The target is Gene 1 protein from Mycobacterium phage L5: MHGTRSSAHWSTQPGKFDVLNLRMTFESSSAYEIPDLRPTDFVPAYLAAWNMPRHRDYAAKNGGALHFFLDDYRFETAWSSPERLLDRVKQVGAALTPDFSLWTNMPKAAQLWNVYRSRWCGAYWQSEGIEVIPTACWATPDTFDFCFDGIPMGSTVAISSMGIRSSKVDQELFRYGLRELIDRTQPQLLLAYGQLRHCDDMDLPEVREYPTYWDRRRKWVTADGRPGK

The starting binder is a nanobody (VHH): QVQLVESGGGMVQPGGSLRLSCAASGFTVRKQVMSWVRRAPGKGPEWVSTIIPGEGFTYYADSVKGRFTISRDNAKNTLYLQMNSLKPEDTALYYCARYNLGSSSRGGSDYWGQGTQVTVSS

The two are predicted to dock like this:
């Protein structure tokens, strides 16, 4: 028995210790082996936050999809426990890919890893028969080398409007990456979480805007004429 | 540990020039989004200029466009602001800052220095 003992203390085999999810890999045309997604023409009637059970119930009944425009720690389990959380995704039947953050202050390796994890989750859900909408994220222009990998031509594609709301430099970087997304992937429809401001002069595909959580709370307050708490 | 140290401020007459420096440690300036921000007496912070990794990615506030030039020296890990044709309105405490942003998130400065004073007076 001594000759069969390994000095390695862990395994990448399927099970509890496969923290890299190497038990499943998916086809890729990317130089970084980032998984390819199949295109979709699905248009959700509603976007439900991953962590909101009542919103997921509504989306399941009303042609909605899951969204991940949340702090990353709130949806880490989509990556770390993908089989355990699969039933949550199947309940709704449609999902955006998780938008693991691409901050400009992150190391390039971490940015690359977050793009890989986003597409991996999407490819896994597609292999289980779930409708998947790619979510596109970018940071500085040097991330364009990889950040759109795995997004198919001519698909519905989701974006957040959060990056365009601040300074002039935020707006210029957002617009530059949005143009690159459009040029490289030619989306048939853009789903925007929040209002897509400061883009009126761009040659965009069709855009469908969805209210953010805070947009819904502000509209409720505005409708009754009192500030929300 | 991230540190930014501005220098090169001083007094200058209108129409004069100054070059501000920002020595960085704890990170590589070449790989980061870097900004100059100024605060005039009694005023809030005003964005001046930003440089983004890559060739030709510099941005300026309308009030300084054509007069100020942002640059960096990667060998010295240092950010610069060349200020020409200075006006009394340019009088302020000038900070360099590291700016953090992404397409899905609001941007903001995550580190800045102590600032260097620029005074333009006749």
């Amino acid at each position: 028995m001594h000759g069969t003992r390994s000095s390695a203390h862990w395994s990448t085999q399927p099970g509890k210790f496969d923290v890299l999810n190497l038990r499943m890999t998916f086809e890729s045309s990317s130089a970084y082996e980032i998984p390819d997604l199949r295109p979709t023409d699905f248009v959700p009637a509603y976007l439900a936050a991953w962590n909101m059970p009542r919103h997921r119930d509504y989306a399941a009944k009303n042609g909605g999809a899951l969204h991940f425009f949340l702090d990353d720690y709130r949806f880490e389990t989509a990556w770390s426990s993908p089989e355990r959380l699969l039933d949550r995704v199947k309940q709704v039947g449609a999902a955006l890919t998780p938008d693991f953050s691409l901050w400009t202050n992150m190391p390039k390796a971490a940015q690359l890893w977050n793009v890989y994890r986003s597409r991996w989750c999407g490819a896994y859900w597609q292999s289980e028969g779930i409708e998947v909408i790619p979510t596109a994220c970018w940071a500085t222009p040097d991330t364009f080398d990889f950040c759109f990998d795995g997004i198919p031509m001519g698909s519905t594609v989701a974006i957040s409007s959060m990056g365009i709301r601040s300074s002039k430099v935020d707006q210029e970087l957002f617009r530059y990456g949005l143009r690159e997304l459009i040029d490289r992937t030619q989306p048939q429809l853009l789903l925007a979480y929040g209002q897509l401001r400061h883009c009126d002069d761009m040659d965009l595909p069709e855009v469908r805007e969805y209210p953010t959580y805070w947009d819904r709370r502000r509209k409720w307050v505005t409708a009754d004429g009192r500030p929300g708490k | 540990q991230v540190q930014l140290v501005e220098s090169g401020g001083g007094m200058v007459q209108p129409g004069g020039s100054l070059r501000l420096s920002c020595a960085a440690s704890g990170f590589t300036v070449r790989k980061q989004v870097m900004s100059w921000v100024r605060r005039a007496p009694g005023k809030g912070p005003e964005w001046v200029s930003t440089i983004i990794p890559g060739e030709g990615f510099t941005y300026y506030a309308d009030s300084v466009k054509g007069r100020f030039t942002i640059s960096r020296d990667n060998a010295k890990n240092t950010l610069y602001l060349q200020m020409n044709s200075l006006k009394p309105e340019d009088t302020a405490l000038y900070y360099c800052a590291r700016y953090n942003l992404g397409s899905s998130s609001r941007g903001g400065s995550d580190y800045w220095g102590q600032g260097t004073q620029v005074t333009v007076s006749s």

The site joins several loops to a helical surface. Target Trp103, Thr104 and Asn105 lie in one loop, Trp138 and Gly163 in others, and a helix presents Lys168, Val169, Asp170, Leu173, Phe174 and Tyr176. The binder's CDR3 reaches both the loops and the helix, while its CDR2 meets the helix and target Thr140 and Pro141.

Numbering runs sequentially along each chain and follows no antibody scheme. All structures and binding effects described here are computed, and none is measured. Each step makes replacements in the current lead, the best binder so far, and is compared with it.

## Step 1: Q32L/D110E

Q32L/D110E is predicted to be probably deleterious. Binder Leu32 rests against target Asn105, which Gln32 only grazes, but Glu110 loses the hydrogen bond that Asp110 makes to that residue. The nonpolar contact may be poor compensation, although neither replacement is tested alone. The starting design remains the current lead.

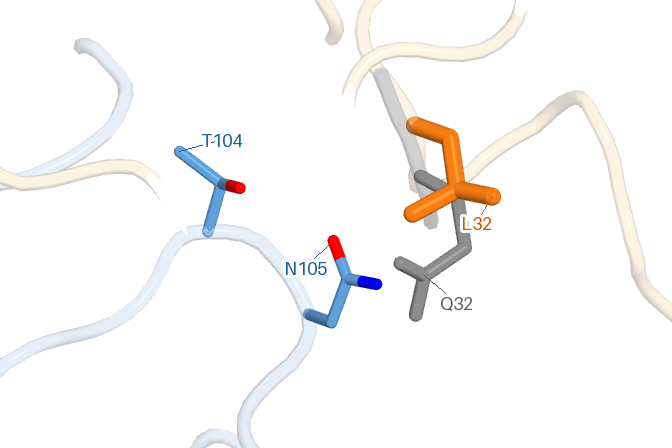
Q32L beside target Thr104 and Asn105, with the old side chain in gray, the new one in orange and target residues in blue. Each close-up shows one of several predicted models, with close polar atoms joined by dashes; the text goes by what most predictions agree on, which may be fewer bonds.

## Step 2: F57M/N100M/S104W

With F57M/N100M/S104W, predicted binding is far weaker. Binder Met57 loses contact with target Pro141, and Met100 gives up hydrogen bonds to target Thr104 and Asn105. Binder Trp104 reaches target Phe69, Trp138, Ile159 and Phe174, well beyond the light contacts of serine. Fitting so large a ring may carry a cost, but the three effects cannot be separated.

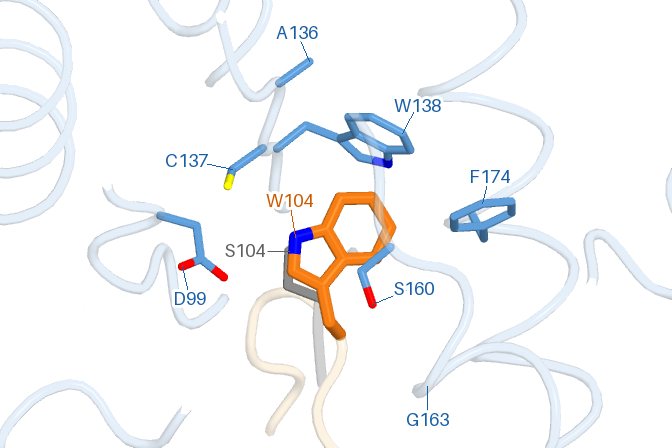
S104W with target Cys137, Trp138, Ser160, Gly163 and Phe174.

## Step 3: S103M

The S103M variant is predicted to bind worse. Binder Ser103 forms backbone hydrogen bonds with target Trp138 and Gly163, and its hydroxyl also bonds to the Trp138 backbone. Methionine adds contact with target Leu173 but loses all these bonds, suggesting that a small polar residue lets the main chains approach closely.

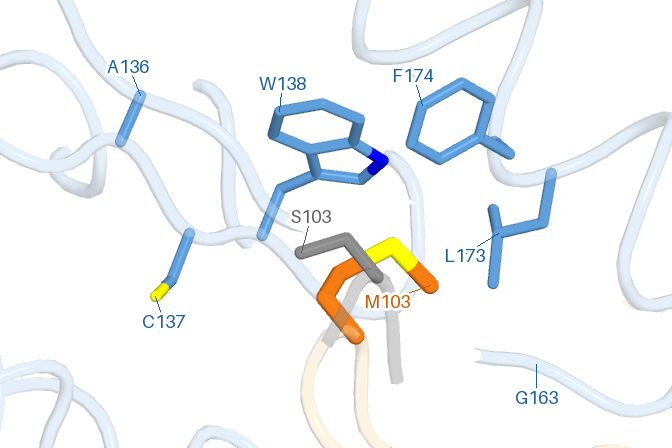
S103M with target Trp138, Gly163, Leu173 and Phe174.

## Step 4: Y99R/S103Y

Y99R/S103Y brings a large predicted loss. It removes the hydroxyls through which binder Tyr99 bonds to target Asp170 and binder Ser103 to target Trp138. The variant cannot be placed reliably on the target, so its contacts are unknown. Crowding at binder position 103 would fit step 3, though the arginine may also contribute.

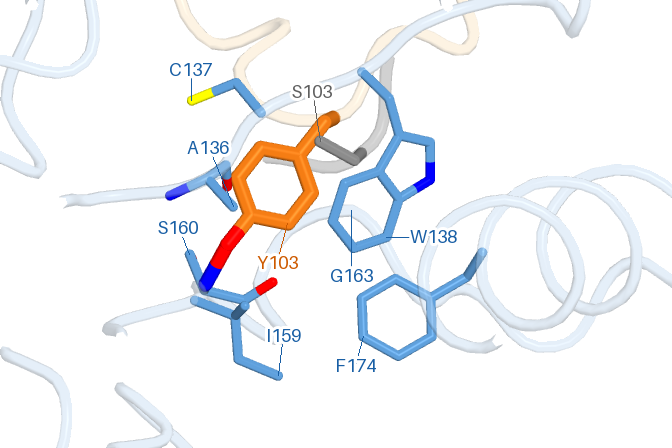
S103Y with target Cys137, Trp138, Gly163 and Phe174.

## Step 5: N100D

N100D is predicted to be strongly deleterious. Binder Asn100 lies against target Trp103 and hydrogen-bonds to Thr104 and Asn105. Aspartate bonds only to Asn105, and the binder shifts, losing CDR2 contacts with target Thr140, Glu172 and Tyr176. As the two side chains are nearly the same size, the negative charge is a likely cause.

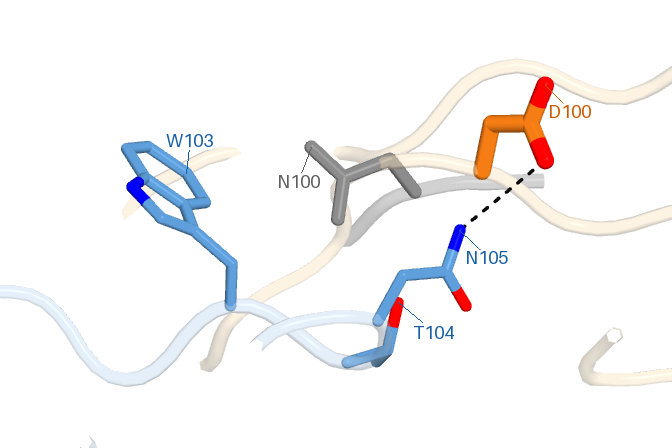
N100D with target Trp103, Thr104 and Asn105.

## Step 6: L101Y

L101Y is predicted to be beneficial. Like leucine, binder Tyr101 bonds through its backbone to target Thr104 and touches Asp170 and Leu173. Its ring also reaches target Ala139 and Gly163, and its hydroxyl bonds to the backbone of Phe174. Tyrosine appears to suit a pocket with nonpolar surface and a polar partner beyond leucine's reach. This variant becomes the current lead.

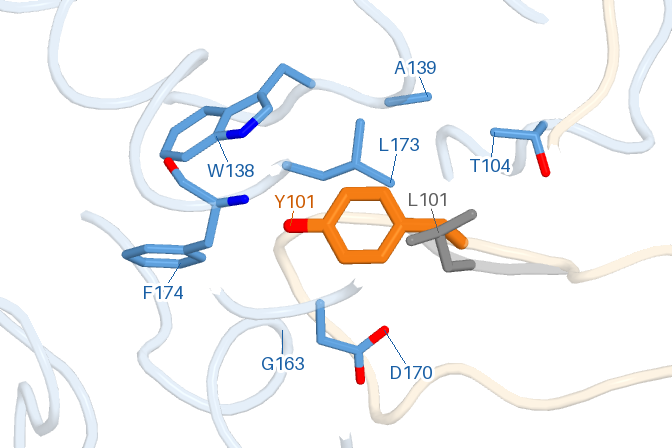
L101Y with target Thr104, Ala139, Gly163, Asp170, Leu173 and Phe174.

## Step 7: Y99F

Predicted binding is weaker with Y99F. Binder Tyr99 hydrogen-bonds to target Ser167 and Asp170. Phenylalanine stays against Asp170 but loses those bonds and the contact with target Val169. The residues differ only by a hydroxyl, which therefore seems to anchor the ring at this polar spot.

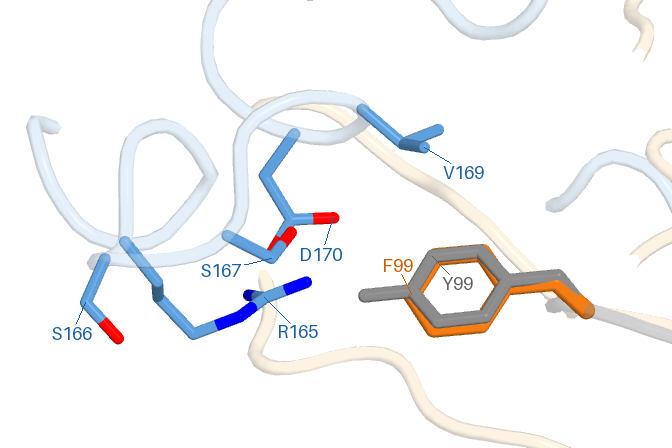
Y99F with target Ser167, Val169 and Asp170.

## Step 8: S104N

S104N is predicted to be neutral. Where serine makes only glancing contact, binder Asn104 hydrogen-bonds to target Asp99 and Ser101. Meanwhile binder Tyr99 loses its bond to target Ser167. Such losses, or the cost of stripping water from an amide, may cancel the new bonds. The current lead keeps serine.

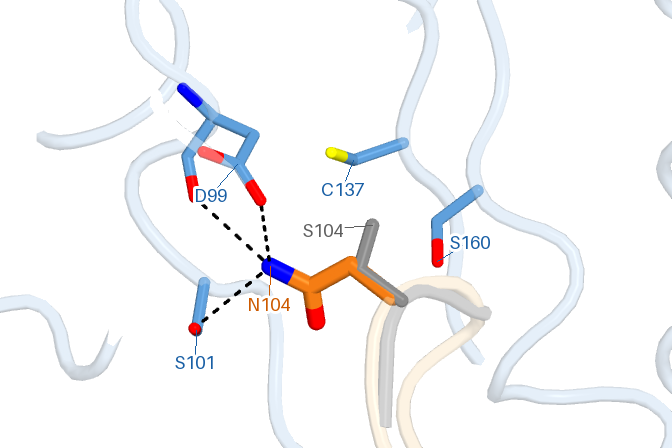
S104N with target Asp99, Ser101, Cys137 and Ser160.

## Step 9: V33L/N100I/R106L

V33L/N100I/R106L leaves predicted binding about the same and is not kept. Binder Leu33 adds contacts with target Thr140 and Leu173, while Leu106 stays against target Met162 and Arg165 without arginine's like charge. Binder Ile100 loses the asparagine's hydrogen bonds but still touches target Trp103 and Asn105. Those bonds may be dispensable, or the other replacements may offset their loss.

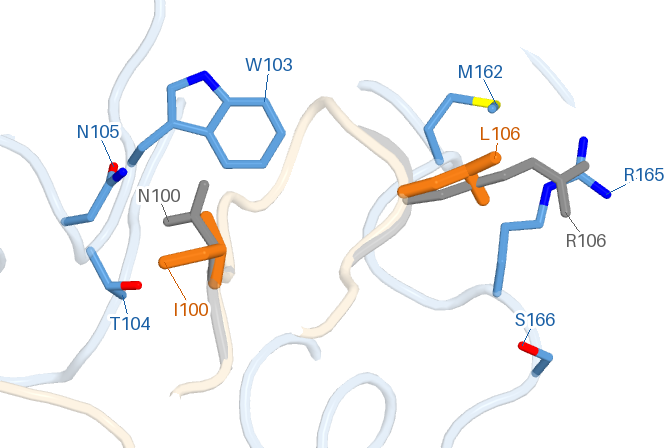
N100I/R106L with target Trp103, Thr104, Asn105, Met162 and Arg165.

## Step 10: R106W

R106W gives a slight predicted loss. Binder Trp106 touches target Met162 and Arg165, as arginine does, and removes the positive charge beside Arg165. These contacts do not explain the result, although the loss of the bond between binder Tyr99 and target Ser167 may play a part.

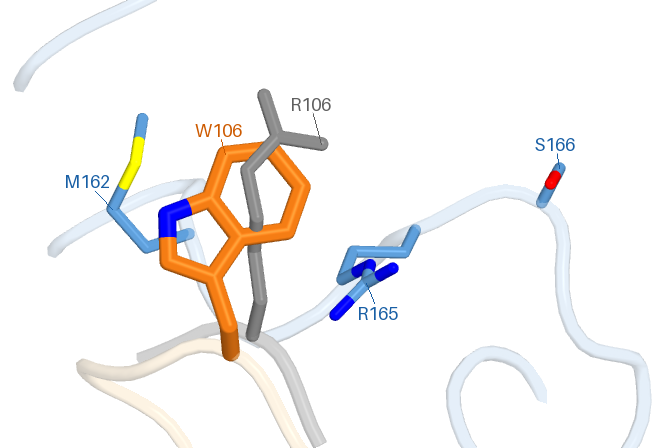
R106W with target Met162, Arg165 and Ser166.

## Step 11: N100D

N100D, now made alongside binder Tyr101, is again predicted to bind far worse. This time Asp100 stays against target Trp103 and Asn105, though the bonds to Thr104 disappear. Isoleucine also lacks those bonds in step 9, without an overall penalty, so the likelier problem is partial burial of a charged carboxylate.

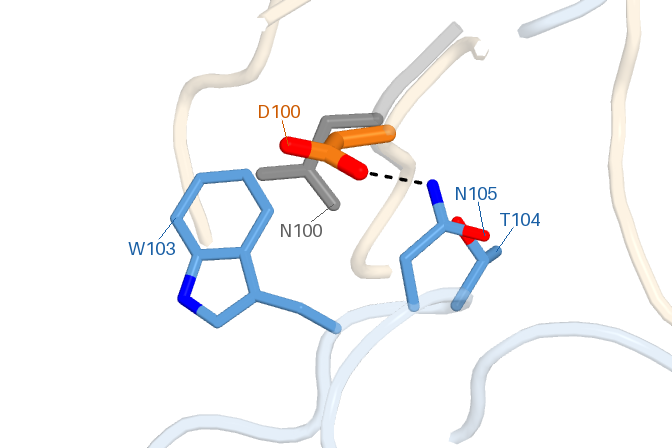
N100D beside target Trp103, Thr104 and Asn105.

## Step 12: P53Q

Predicted binding is essentially unchanged by P53Q. Binder Pro53 touches target Thr140, whereas glutamine contacts and hydrogen-bonds to both Thr140 and Asp142. The new bonds may merely replace equally good ones to water. Proline stays in the current lead.

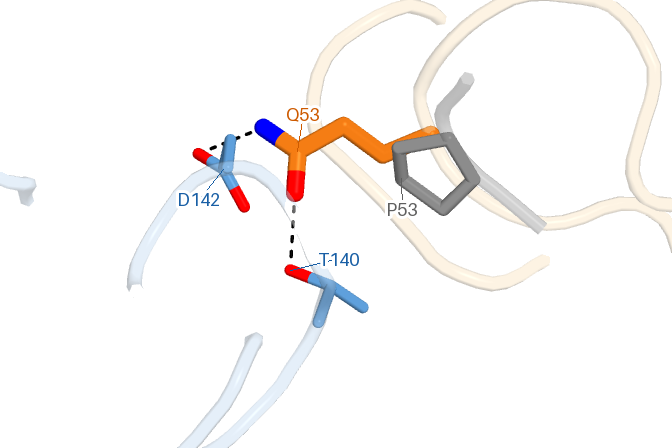
P53Q with target Thr140 and Asp142.

## Step 13: Y101A

The modelled interface deteriorates with Y101A. Binder Ala101 keeps the backbone bonds to target Thr104, but loses the ring's contacts with Ala139, Gly163, Asp170 and Leu173, along with the hydroxyl's bond to Phe174. Together with step 6, this suggests that the side chain contributes by filling the pocket.

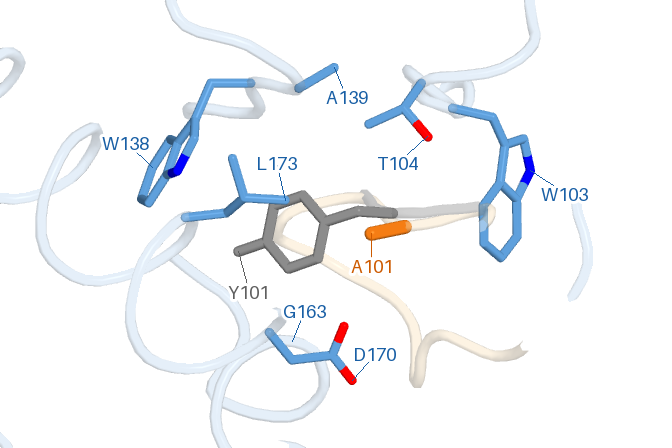
Y101A with target Thr104, Ala139, Gly163, Asp170 and Leu173.

## Step 14: F57Y/G102S

F57Y/G102S yields a slight predicted gain. Binder Tyr57 keeps the contact with target Tyr176 and also meets Pro141. Binder Ser102 rests against target Trp103 and bonds to the backbone of Leu102, residues that glycine only brushes. Either small addition could be responsible, and both pass into the current lead.

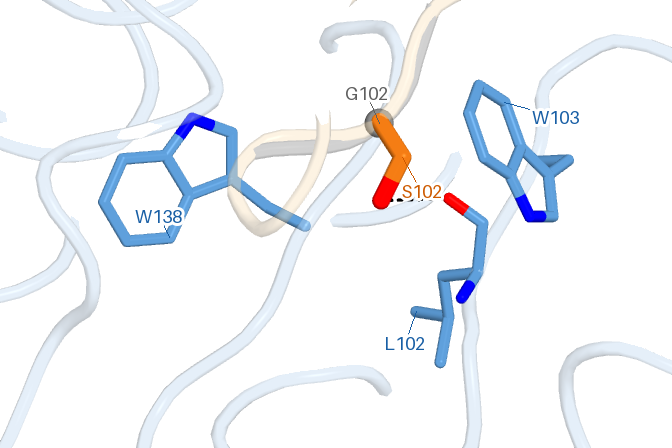
G102S with target Leu102, Trp103 and Trp138.

## Step 15: N100V/R106G/S109Y

With N100V/R106G/S109Y, the modelled interface improves. Binder Val100 retains contact with target Trp103 and Asn105 without the asparagine's hydrogen bonds. Binder Gly106 replaces a loosely engaged arginine and forms a backbone bond with target Met162, perhaps because glycine allows the loop to bend more freely. Neither serine nor tyrosine at binder position 109 makes lasting target contact.

Nearby, the backbone of binder Ser104 gains a bond to target Ser160, while binder Ser102 loses its bond to target Leu102. No single replacement can be credited, and all three enter the current lead.

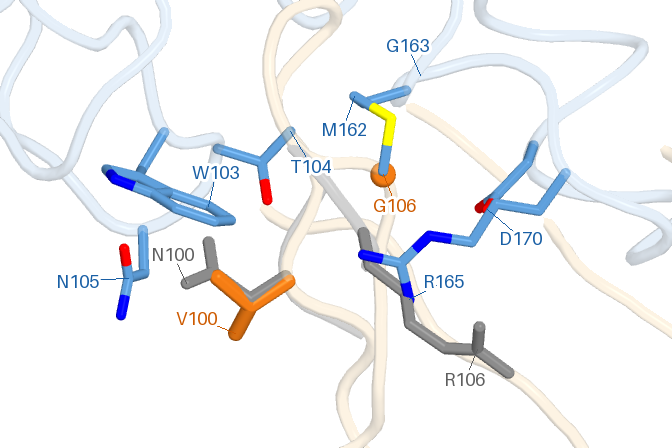
N100V/R106G with target Trp103, Asn105, Met162 and Arg165.

## Step 16: Y59I/S104Y

Y59I/S104Y is predicted to make little difference and is not kept. Binder Ile59 touches target Lys168 and Glu172 but loses the tyrosine's contact and hydrogen bond with Tyr176. Binder Tyr104 keeps the backbone bond to target Ser160 and adds contacts with Asp99, Ser101 and Cys137. The effects may cancel, and an aromatic ring can apparently fit at position 104.

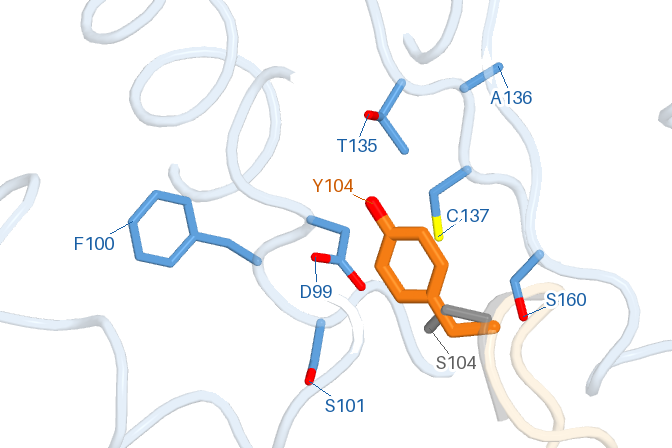
S104Y with target Asp99, Ser101, Cys137 and Ser160.

## Step 17: Q32D/E55D

Q32D/E55D is predicted to be neutral. Binder Asp32, like glutamine, only skims target Thr104 and Asn105, and neither acid at binder position 55 holds a stable contact. Both positions seem peripheral, and the current lead is unchanged.

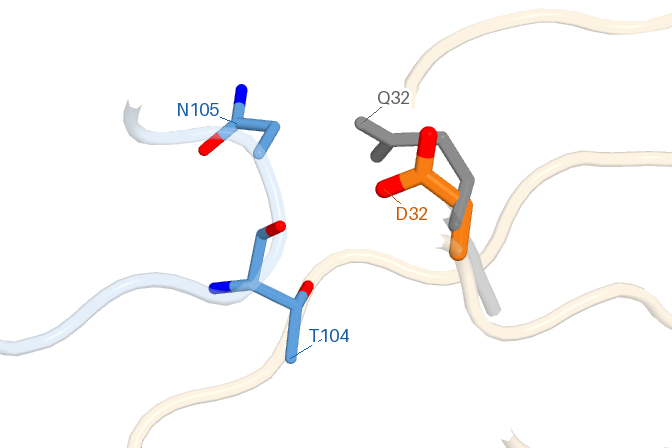
Q32D with target Thr104 and Asn105.

## What the site asks of a binder

The best design comes from step 15 and carries F57Y/N100V/L101Y/G102S/R106G/S109Y: QVQLVESGGGMVQPGGSLRLSCAASGFTVRKQVMSWVRRAPGKGPEWVSTIIPGEGYTYYADSVKGRFTISRDNAKNTLYLQMNSLKPEDTALYYCARYVYSSSSGGGYDYWGQGTQVTVSS

It is predicted to bind far better than the starting nanobody, and its interface is modelled with confidence.

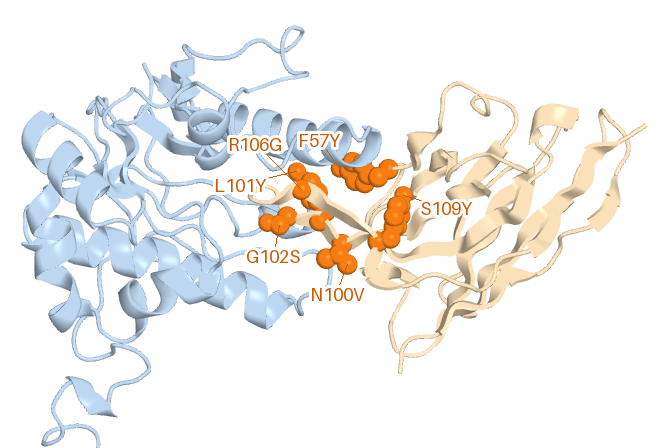
The whole final complex, with the target in pale blue, the binder in pale orange and side chains that differ from the start as orange spheres.

The predictions favor a CDR3 that combines well-placed tyrosines with close backbone pairing. Binder Tyr101 fills the pocket by target Ala139 and Leu173 and bonds to the backbones of Gly163 and Phe174. Binder Tyr99 offers its hydroxyl to target Asp170, and the small binder Ser103 pairs with target Trp138 and Gly163. Single replacements support each of these choices.

Combined replacements suggest an uncharged residue such as valine at binder position 100 and serine at 102, both against target Trp103, with glycine at 106 beside target Met162. Around this core, binder Tyr57 and Tyr59 meet target Tyr176, binder Trp47 and Thr50 cover target Val169, and binder Asp62 forms a salt bridge with target Lys168.

In the binder, the predictions disfavor aspartate at 100, bulk at 103, and removal of the hydroxyl at 99 or the ring at 101. Extra side-chain hydrogen bonds at 53 or 104 bring no predicted gain, so the modelled site appears to reward a close fit in the CDR3 core more than added contacts as such.